The starting design was an antibody Fv modelled against an HTH luxR-type domain-containing protein from an unclassified Mesorhizobium. All structures and outcomes here came from computational prediction, and none was tested experimentally.

Target sequence: MPSPTILTRLFDLSPAEARLAAALASGDSLGVAATNANITYRTASTYLGRIFDKTGTHHQAQLVALLKGAYVPVAPSKGE

Starting design: VH: DVQLQESGPSLVKPSQTLSLTCSVTGDSIEDDAFSWIRKFPGNRLEYMGYVHNPGDKDYNPSLKSRISITRDTSKNQYYLDLNSVTTEDTATYYCANDSEDYWGQGTLVTVSA VL: DIVLTQSPATLSVTPGNSVSLSCRASQSVGRQLHWYQQKSHESPRLLIKYARILESGIPSRFRGRGRGTRFRLSINSVETEDFGMYFCQQSNEDSVTFGGGTKLEIK

Backbone model:
């Protein structure tokens, strides 16, 4: 199962956006996720909008499912 | 469910401080952000600011010199203080939580001599 | 700072017809654009967040779209309960502002 960090990198998230996405994937509300990511609530709301845009998801539950391993695996070239 | 209710004076004289209270009942609110919004005569809405926790608050730049938004988590209450009011501050004032779209019913405040 | 211009200011429609309301931002807000409905003597109600996400309990005849500076709210087959004021709101890192509103009224 890919880590939240690996999944967020597939979507070109910034490090700050990836940290927020990981907190939301753990089931945190946006406010708790903001606190845990050490950012303001307003910044978290902005990042969430960017995360939706970059992941192609339309609400938090869909995002969480994508990050927690409902994601269809990427088929990279052989080498693993 | 969460319920929000604004309370405070309905009439304030110019140059005084407008002080309002938002009382919150229901489920956990300590991790939410809470905002104050006002609606002027003529249906224009203005966002005034929010508080999330003591280190996480911000204000509309046009109000920044005279506004304070604070919270008392032990009472589940949020406060608006607006200093040096004029008649242009006459509006219906709402409190709302930003994460769950709960709004109070609003309270009309008139600033008049 | 960021100005939201809503057009038209008033839109008269016969129930059953479809409408589209516009919101233009003076600079890009990405997808940080939200739509509210306010009926007479009621508090505002969130319809759509982050430009396209329909809030729980909002009928599917409402649809939001757009990003950057140009956004639209569509209502397919307007119902009598849809009449009232509609506001767009932007919320970037620096500020939160509302548009001037569009009044949707019966023709």
């Amino acid at each position: 199962m890919p880590s939240p960090t690996i999944l967020t990198r597939l979507f070109d998230l910034s490090p700050a956006e990836a940290r927020l996405a990981a907190a939301l994937a753990s089931g945190d509300s946006l406010g708790v996720a903001a606190t845990n990511a050490n950012i303001t609530y307003r910044t978290a709301s902005t990042y969430l909008g960017r995360i939706f845009d970059k992941t192609g998801t339309h609400h938090q539950a869909q995002l969480v499912a994508l990050l927690k391993g409902a994601y269809v695996p990427v088929a990279p070239s052989k080498g693993e | 469910d969460v319920q929000l209710q604004e309370s405070g004076p309905s009439l304030v004289k110019p140059s005084q401080t407008l002080s309002l209270t938002c009382s919150v009942t229901g489920d956990s609110i300590e991790d939410d952000a809470f905002s104050w919004i006002r609606k002027f005569p003529g249906n224009r809405l203005e966002y005034m600011g929010y508080v999330h926790n003591p280190g996480d608050k911000d204000y509309n730049p046009s109000l920044k010199s005279r506004i304070s938004i604070t919270r008392d988590t032990s009472k589940n209450q949020y406060y608006l203080d607006l200093n040096s009011v004029t008649t242009e501050d006459t509006a219906t004032y709402y409190c709302a939580n930003d994460s769950e779209d709960y709004w109070g019913q609003g309270t009309l405040v008139t600033v008049s001599a | 700072d960021i100005v939201l211009t809503q057009s038209p200011a008033t839109l008269s429609v016969t129930p059953g017809n479809s409408v589209s309301l516009s919101c233009r931002a003076s600079q890009s807000v990405g997808r940080q654009l939200h739509w509210y409905q306010q009926k007479s003597h009621e508090s505002p109600r969130l319809l759509i967040k982050y430009a396209r996400i329909l809030e729980s309990g909002i009928p599917s005849r409402f649809r939001g779209r757009g990003r950057g500076t140009r956004f639209r709210l569509s209502i397919n087959s307007v119902e009598t309960e849809d009449f009232g004021m509609y506001f767009c709101q932007q919320s970037n890192e620096d500020s939160v502002t509302f548009g001037g509103g569009t009044k949707l009224e019966i023709k």

Numbering is sequential along each chain; H: and L: mark the antibody's heavy and light chains, and unprefixed residues are the target's. The heavy chain gathered around Tyr41 and Arg42. H:Ala33, H:Tyr50, H:His52 and H:Asp98 lay against Tyr41, H:Asp56 hydrogen-bonded to its backbone, and H:Asp58 formed a salt bridge with Arg42. The light chain followed the helical surface from Ser45 to Asp53, with L:Gln32 and L:Glu93 at Thr46, L:Tyr50 and L:Ile53 against Phe52, and L:Arg31 and L:Arg67 at Asp53.

The first mutant, H:p.Asp58Glu/L:p.Arg52Met/L:p.Ser91Arg/L:p.Ser95Thr, was predicted to bind about as well as the start, which remained the parent sequence. The longer H:Glu58 lost the salt bridge to Arg42, and L:Arg91 brought a like charge near that arginine. New hydrogen bonds, from H:Tyr47 to Arg42 and L:Gln32 to the Thr46 backbone, may have compensated.

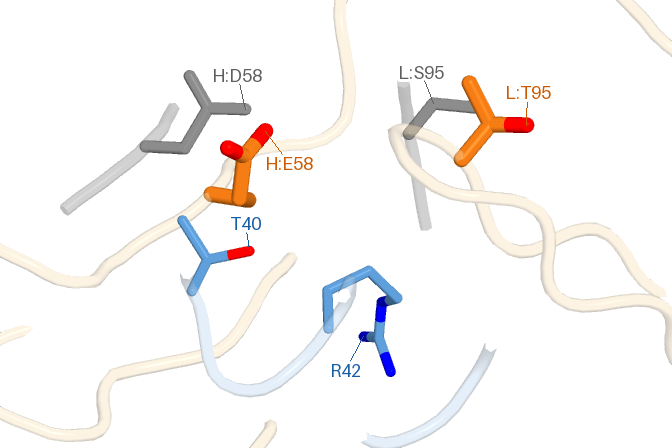
H:p.Asp58Glu/L:p.Ser95Thr near Thr40 and Arg42, with old side chains gray, new ones orange and target residues blue. These views use one predicted model apiece and draw its polar contacts as dashes; a bond that most other predictions lack is treated as absent in the text.

H:p.Tyr50Trp/L:p.Tyr50Ile was predicted to destabilize the complex severely. H:Tyr50 had covered Tyr41 and Arg42 and bonded to the Arg42 backbone, while L:Tyr50 had bonded to Ser45 and rested on Leu48, Gly49 and Phe52. Neither replacement offers a tyrosine's shape or hydroxyl, but the mutant could not be placed reliably, so the cause stayed uncertain.

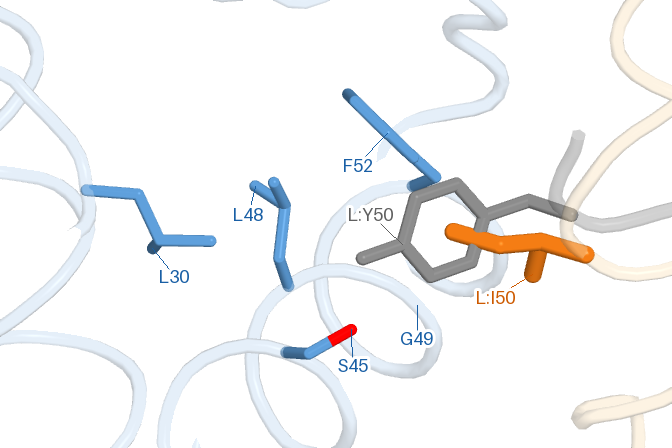
L:p.Tyr50Ile beside Leu30, Ser45, Leu48, Gly49 and Phe52.

For H:p.Ser99Gly/L:p.Gln32Glu/L:p.Ile53Val/L:p.Ser95Arg, predicted binding was essentially unchanged, and the parent sequence stayed. The smaller L:Val53 still reached Phe52, His58 and His59, and L:Glu32 held Thr46 but released the Ser45 backbone. The H:Gly99 backbone bonded to Tyr41 and L:Lys49 engaged Phe52 and Gln60, perhaps offsetting the separation of H:Asp58 from Arg42.

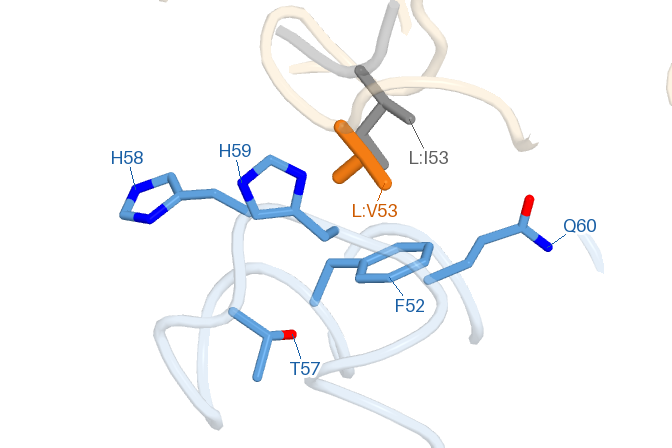
L:p.Ile53Val with Phe52, Thr57, His58, His59 and Gln60.

H:p.Asp98Tyr/L:p.Asn92Thr was predicted to stabilize the complex greatly and became the parent sequence. In CDR-H3, H:Asp98 had touched only Tyr41, whereas the broad ring of H:Tyr98 spanned Tyr41, Arg42 and Ser45, although H:Tyr50 slipped off Tyr41. L:Thr92 only grazed Arg42 and Thr46, as the asparagine had. The added aromatic packing was the likelier cause, though it was not isolated.

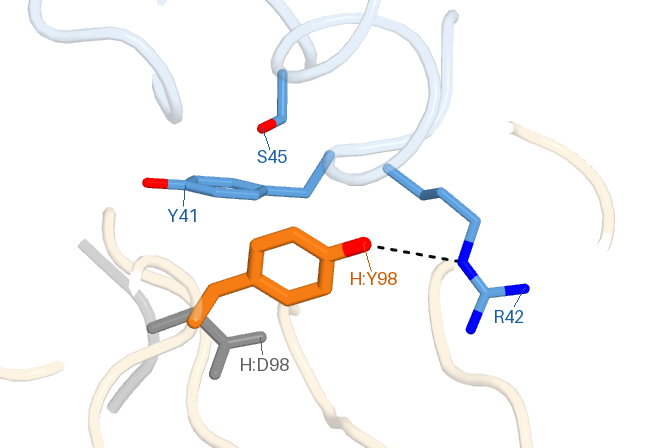
H:p.Asp98Tyr with Tyr41, Arg42 and Ser45.

The mutant H:p.Tyr98Gln/L:p.Tyr50Gln was expected to hurt badly. H:Gln98 kept only Tyr41, and L:Gln50 merely brushed Gly49, giving up Phe52 and the hydrogen bonds to Ser45. L:Ile53 also left Phe52. Glutamine can hydrogen-bond, but it apparently could not replace the flat packing surface of these rings.

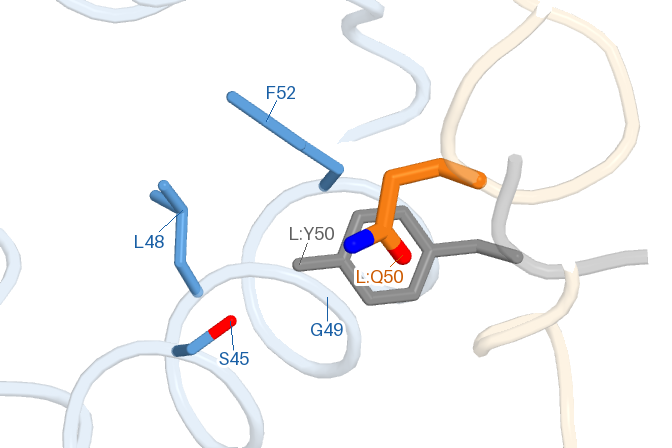
L:p.Tyr50Gln with Ser45, Leu48, Gly49 and Phe52.

H:p.Asp56Gln/L:p.Arg31Asn/L:p.Gln32Ser/L:p.Ile53Tyr left predicted stability about level and was not kept. H:Gln56 preserved the bond to the Tyr41 backbone and added one to that of Ile39. L:Asn31 traded the Asp53 salt bridge for hydrogen bonds to Asp53 and the Gly49 backbone. L:Tyr53 retained Phe52 and His58 while also bonding to Asp53, and the short L:Ser32 hardly reached Thr46.

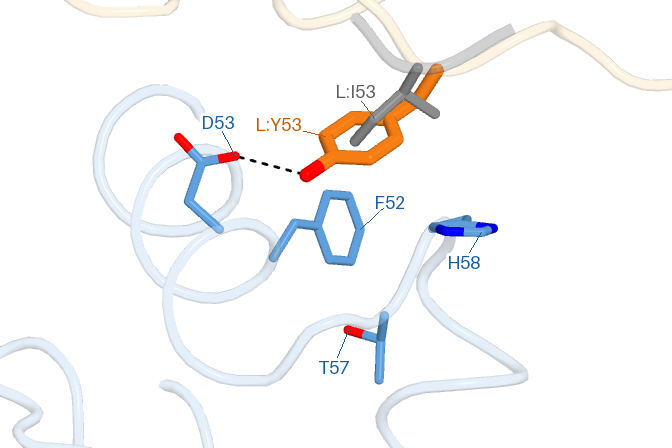
L:p.Ile53Tyr among Phe52, Asp53, Thr57 and His58.

Much worse binding was predicted for H:p.Asp32Phe/L:p.Ile53Leu/L:p.Ser91His/L:p.Glu93Lys. The substitutions removed the H:Asp32 hydrogen bond to Tyr41 and reversed the charge of L:Glu93, which had rested on Thr46. They also altered the side chain against Phe52 and enlarged one near Thr46. No dependable pose emerged to show which mattered.

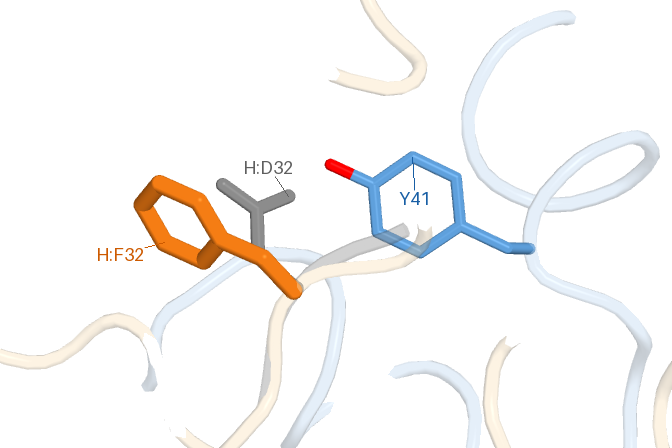
H:p.Asp32Phe near Tyr41, with the mutant overlaid on the parent's pose.

H:p.Ala33Phe/H:p.Tyr50Gln was predicted to destabilize the complex sharply. The small H:Ala33 had sat directly against Tyr41, and H:Tyr50 against Arg42. Crowding the first site or removing the ring from the second could explain the result, but the mutant's placement was too uncertain to tell.

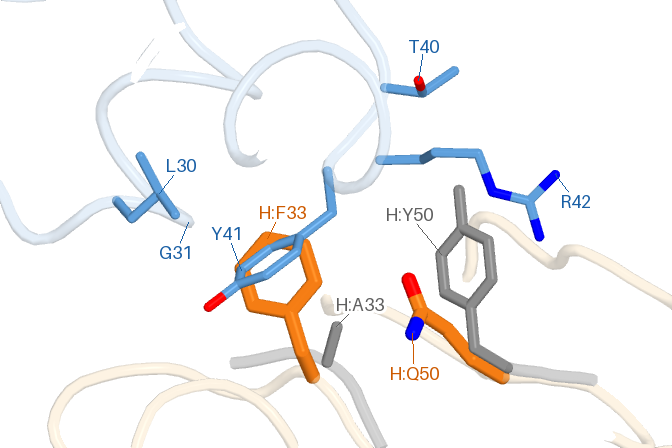
H:p.Ala33Phe/H:p.Tyr50Gln overlaid on the parent's pose, with Leu30, Gly31, Thr40, Tyr41 and Arg42.

L:p.Arg31Lys/L:p.Val96Thr was predicted to bind better and was carried forward. L:Lys31 preserved the salt bridge to Asp53. L:Val96 had scarcely touched Arg42, but the similarly sized L:Thr96 offered a hydroxyl and bonded to it, as did the backbones of L:Thr92 and L:Ser95. H:Asp58 no longer packed against Arg42, yet this polar cradle in CDR-L3 plausibly explained the gain.

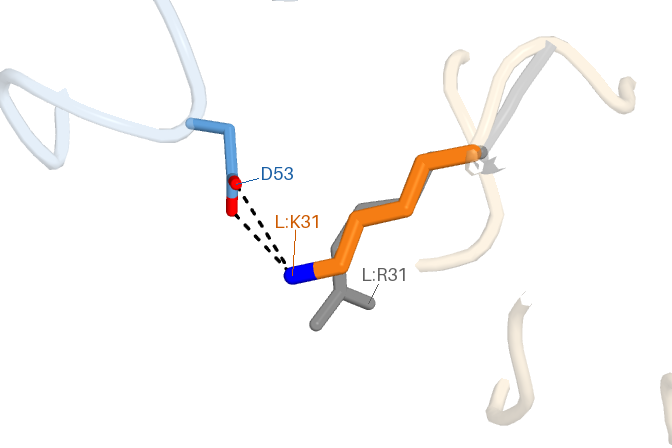
L:p.Arg31Lys next to Asp53.

With L:p.Gln32Arg/L:p.Ser91Ala, the complex was predicted to be less stable. L:Arg32 still lay on Thr46 but lacked the glutamine's bond to its backbone, and L:Ala91 lost the serine's faint contacts. L:Tyr50 released the Ser45 backbone and L:Ile53 left Phe52. Since glutamate and serine had been tolerated at L:32, arginine's bulk or charge may have been the difficulty.

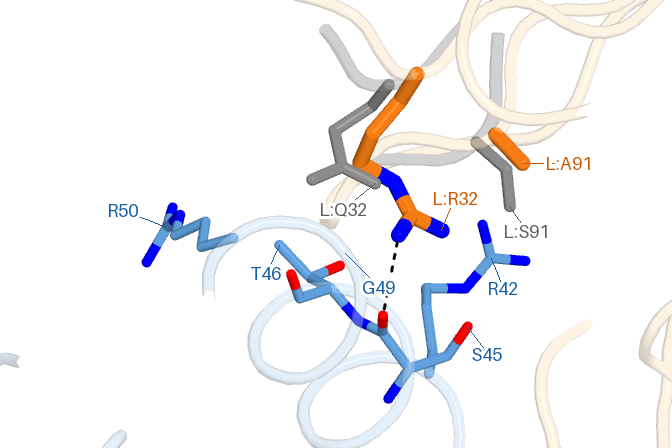
L:p.Gln32Arg/L:p.Ser91Ala with Arg42, Ser45, Thr46, Gly49 and Arg50.

L:p.Arg52Tyr/L:p.Asp94Glu was expected neither to help nor to hurt, and the parent sequence was retained. L:Tyr52 skimmed Phe52, Asp53, Thr57 and His58, where the arginine had made no lasting contact, and L:Glu94 lost a marginal approach to Arg42. Both positions appeared peripheral.

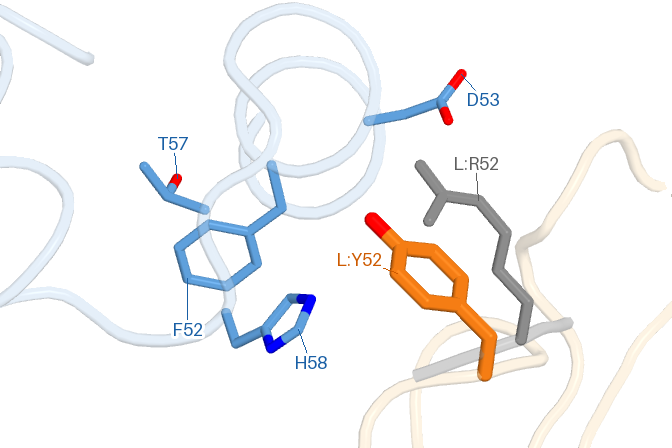
L:p.Arg52Tyr near Phe52, Asp53, Thr57 and His58.

The pair H:p.Tyr50Phe/L:p.Thr92Asp was predicted to bind worse. H:Phe50 packed against Arg42 as the tyrosine had. L:Asp92 lost the backbone bond to Arg42 despite its complementary charge, and neighboring L:Glu93 came away from Thr43 and Thr46. This suggested a disturbed CDR-L3, although the missing hydroxyl at H:50 could also have contributed.

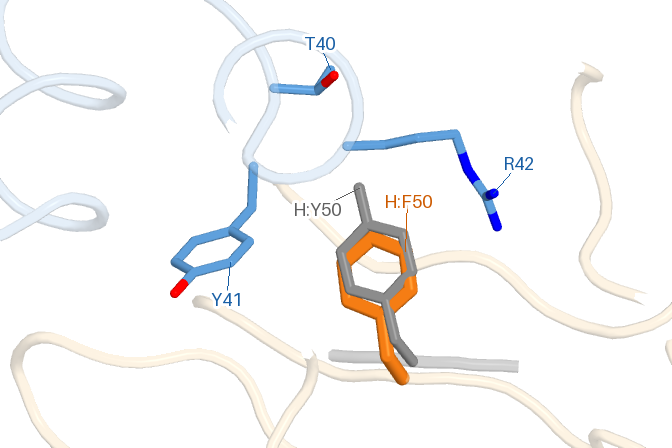
H:p.Tyr50Phe with Thr40, Tyr41 and Arg42.

H:p.Asp32Gly/H:p.Ser99Glu/H:p.Glu100Leu/L:p.Leu54Arg was expected to help and became the parent sequence. H:Gly32 gave up the hydrogen bond to Tyr41, but H:Glu99, reaching further than serine, both bonded to and packed against that residue. H:Tyr50 regained the Arg42 backbone and L:Arg67 its salt bridge to Asp53, while light-chain contacts with Thr43, Ser45 and Phe52 thinned. H:Leu100 and L:Arg54 made no stable contact, so any contribution from them was presumably indirect.

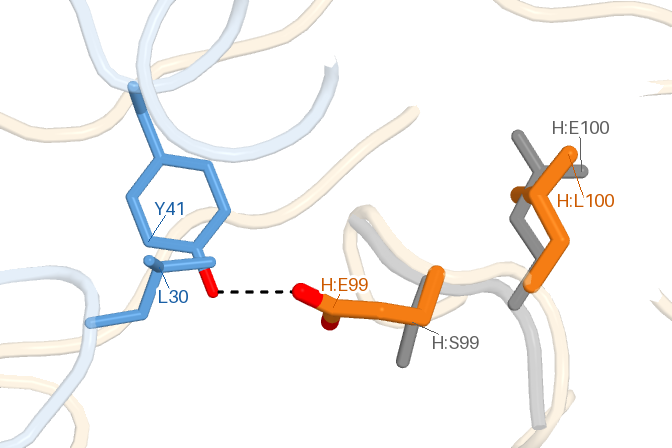
H:p.Ser99Glu/H:p.Glu100Leu with Leu30 and Tyr41.

A large loss of stability was predicted for H:p.His52Asn/H:p.Asp56Asn. In CDR-H2, H:His52 had fitted against Gly31 and Tyr41, while H:Asp56 lay on Thr40 and bonded to the Tyr41 backbone. The mutant had no trustworthy pose. Because neutral glutamine had been accepted at H:56, loss of charge alone seemed a less likely explanation than loss of the histidine ring.

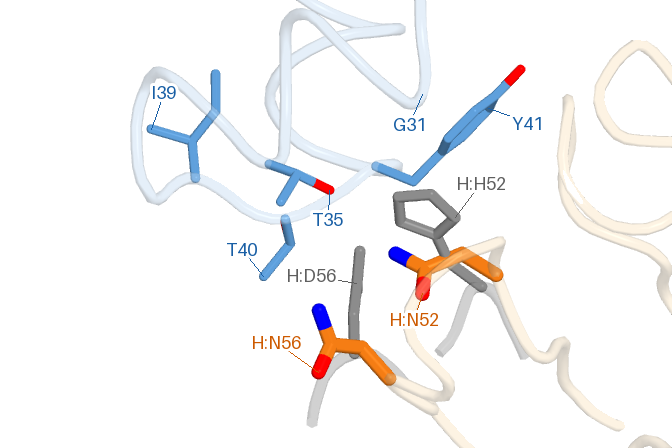
H:p.His52Asn/H:p.Asp56Asn overlaid on the parent's pose, with Gly31, Thr35, Ile39, Thr40 and Tyr41.

H:p.Asp56Tyr/L:p.Glu93Lys was predicted to bind far worse. H:Tyr56 held neither Thr40 nor the Tyr41 backbone. L:Glu93 had engaged Thr46 and formed a salt bridge with Arg50, but L:Lys93 did neither, and the CDR-L3 backbone bonds to Arg42 disappeared. Repulsion between the lysine and the target's arginines may have contributed.

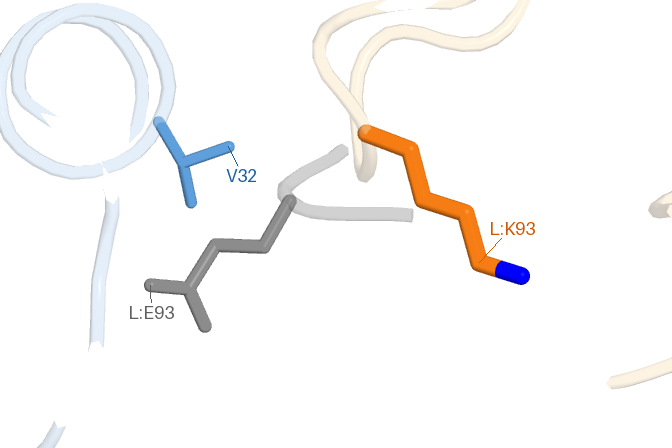
L:p.Glu93Lys and target Val32, with the parent overlaid on the mutant's pose.

The mutant H:p.Asp56Ile/H:p.Glu99Met was expected to hurt considerably. H:Ile56 lost Thr40 and the Tyr41 backbone, and H:Met99 only brushed Tyr41 and Ser45. These hydrophobic side chains could not reproduce the carboxylates' hydrogen bonds. The L:Glu93 salt bridge to Arg50 also broke, and new bonds to Thr35, Ser45 and Asp53 apparently did not compensate.

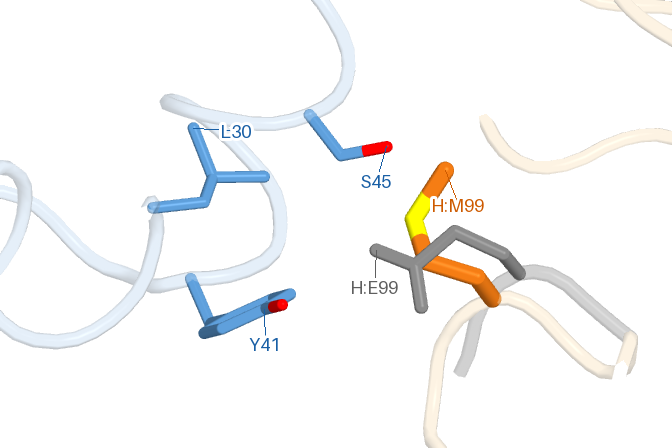
H:p.Glu99Met with Leu30, Tyr41 and Ser45.

H:p.Ile29Met/H:p.Glu30Ala/H:p.Tyr98Asp/L:p.Lys31Arg was predicted to destabilize the complex strongly. H:Asp98 formed a salt bridge with Arg42 but surrendered the ring's packing across Tyr41, Arg42 and Ser45, and CDR-L3 lost its backbone bonds to Arg42 and its bridge to Arg50. L:Arg31 still paired with Asp53, and H:29 and H:30 stayed off the target, pointing to the lost tyrosine as the probable cause.

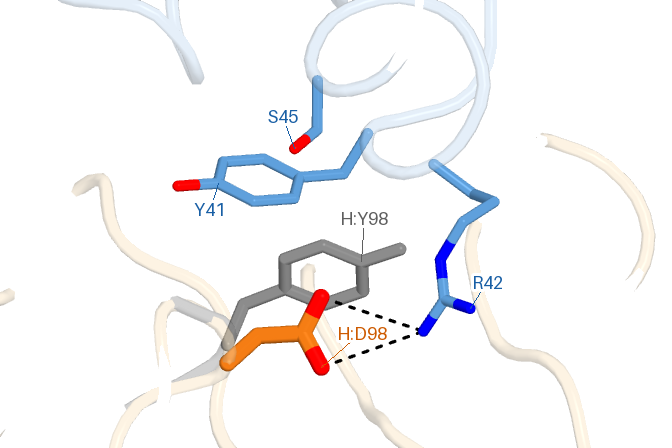
H:p.Tyr98Asp with Tyr41, Arg42 and Ser45.

The best design overall carried H:p.Asp32Gly/H:p.Asp98Tyr/H:p.Ser99Glu/H:p.Glu100Leu/L:p.Arg31Lys/L:p.Leu54Arg/L:p.Asn92Thr/L:p.Val96Thr. It was predicted to bind far better than the start, with a confidently modelled interface.

Final design: VH: DVQLQESGPSLVKPSQTLSLTCSVTGDSIEDGAFSWIRKFPGNRLEYMGYVHNPGDKDYNPSLKSRISITRDTSKNQYYLDLNSVTTEDTATYYCANYELDYWGQGTLVTVSA VL: DIVLTQSPATLSVTPGNSVSLSCRASQSVGKQLHWYQQKSHESPRLLIKYARIRESGIPSRFRGRGRGTRFRLSINSVETEDFGMYFCQQSTEDSTTFGGGTKLEIK

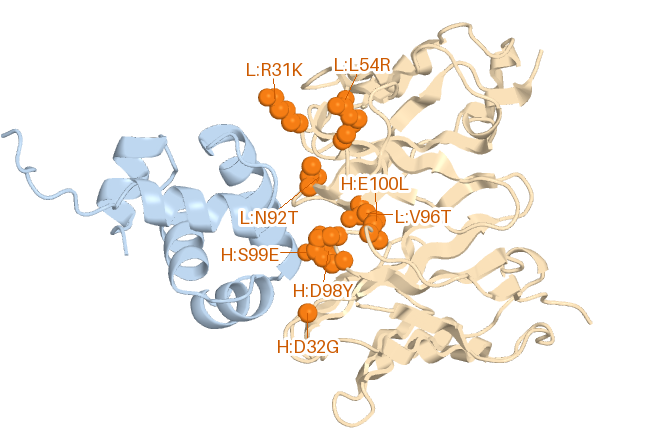
The whole final complex, with the target pale blue, the binder pale orange and side chains that differ from the start as orange spheres.

The predictions favored a binder built around the target's Tyr41 and Arg42, with tyrosines at H:98 and H:50, histidine at H:52 and a small residue at H:33. Around these rings they favored hydrogen-bonding partners: glutamate at H:99 for Tyr41, aspartate or glutamine at H:56 for its backbone, and threonine at L:96 with the CDR-L3 backbone for Arg42. Further along the target, they favored tyrosine at L:50 over Gly49 and Phe52, glutamate at L:93 for Thr46 and Arg50, and a basic or hydrogen-bonding residue at L:31 for Asp53. L:52 and L:53 accepted varied side chains.

As substitutions always came in groups, these preferences remain inferences. The predictions argued against replacing the interface rings, even in exchange for a salt bridge, and against bulk at H:33, hydrophobic side chains at H:56 and positive charge at L:32 or L:93.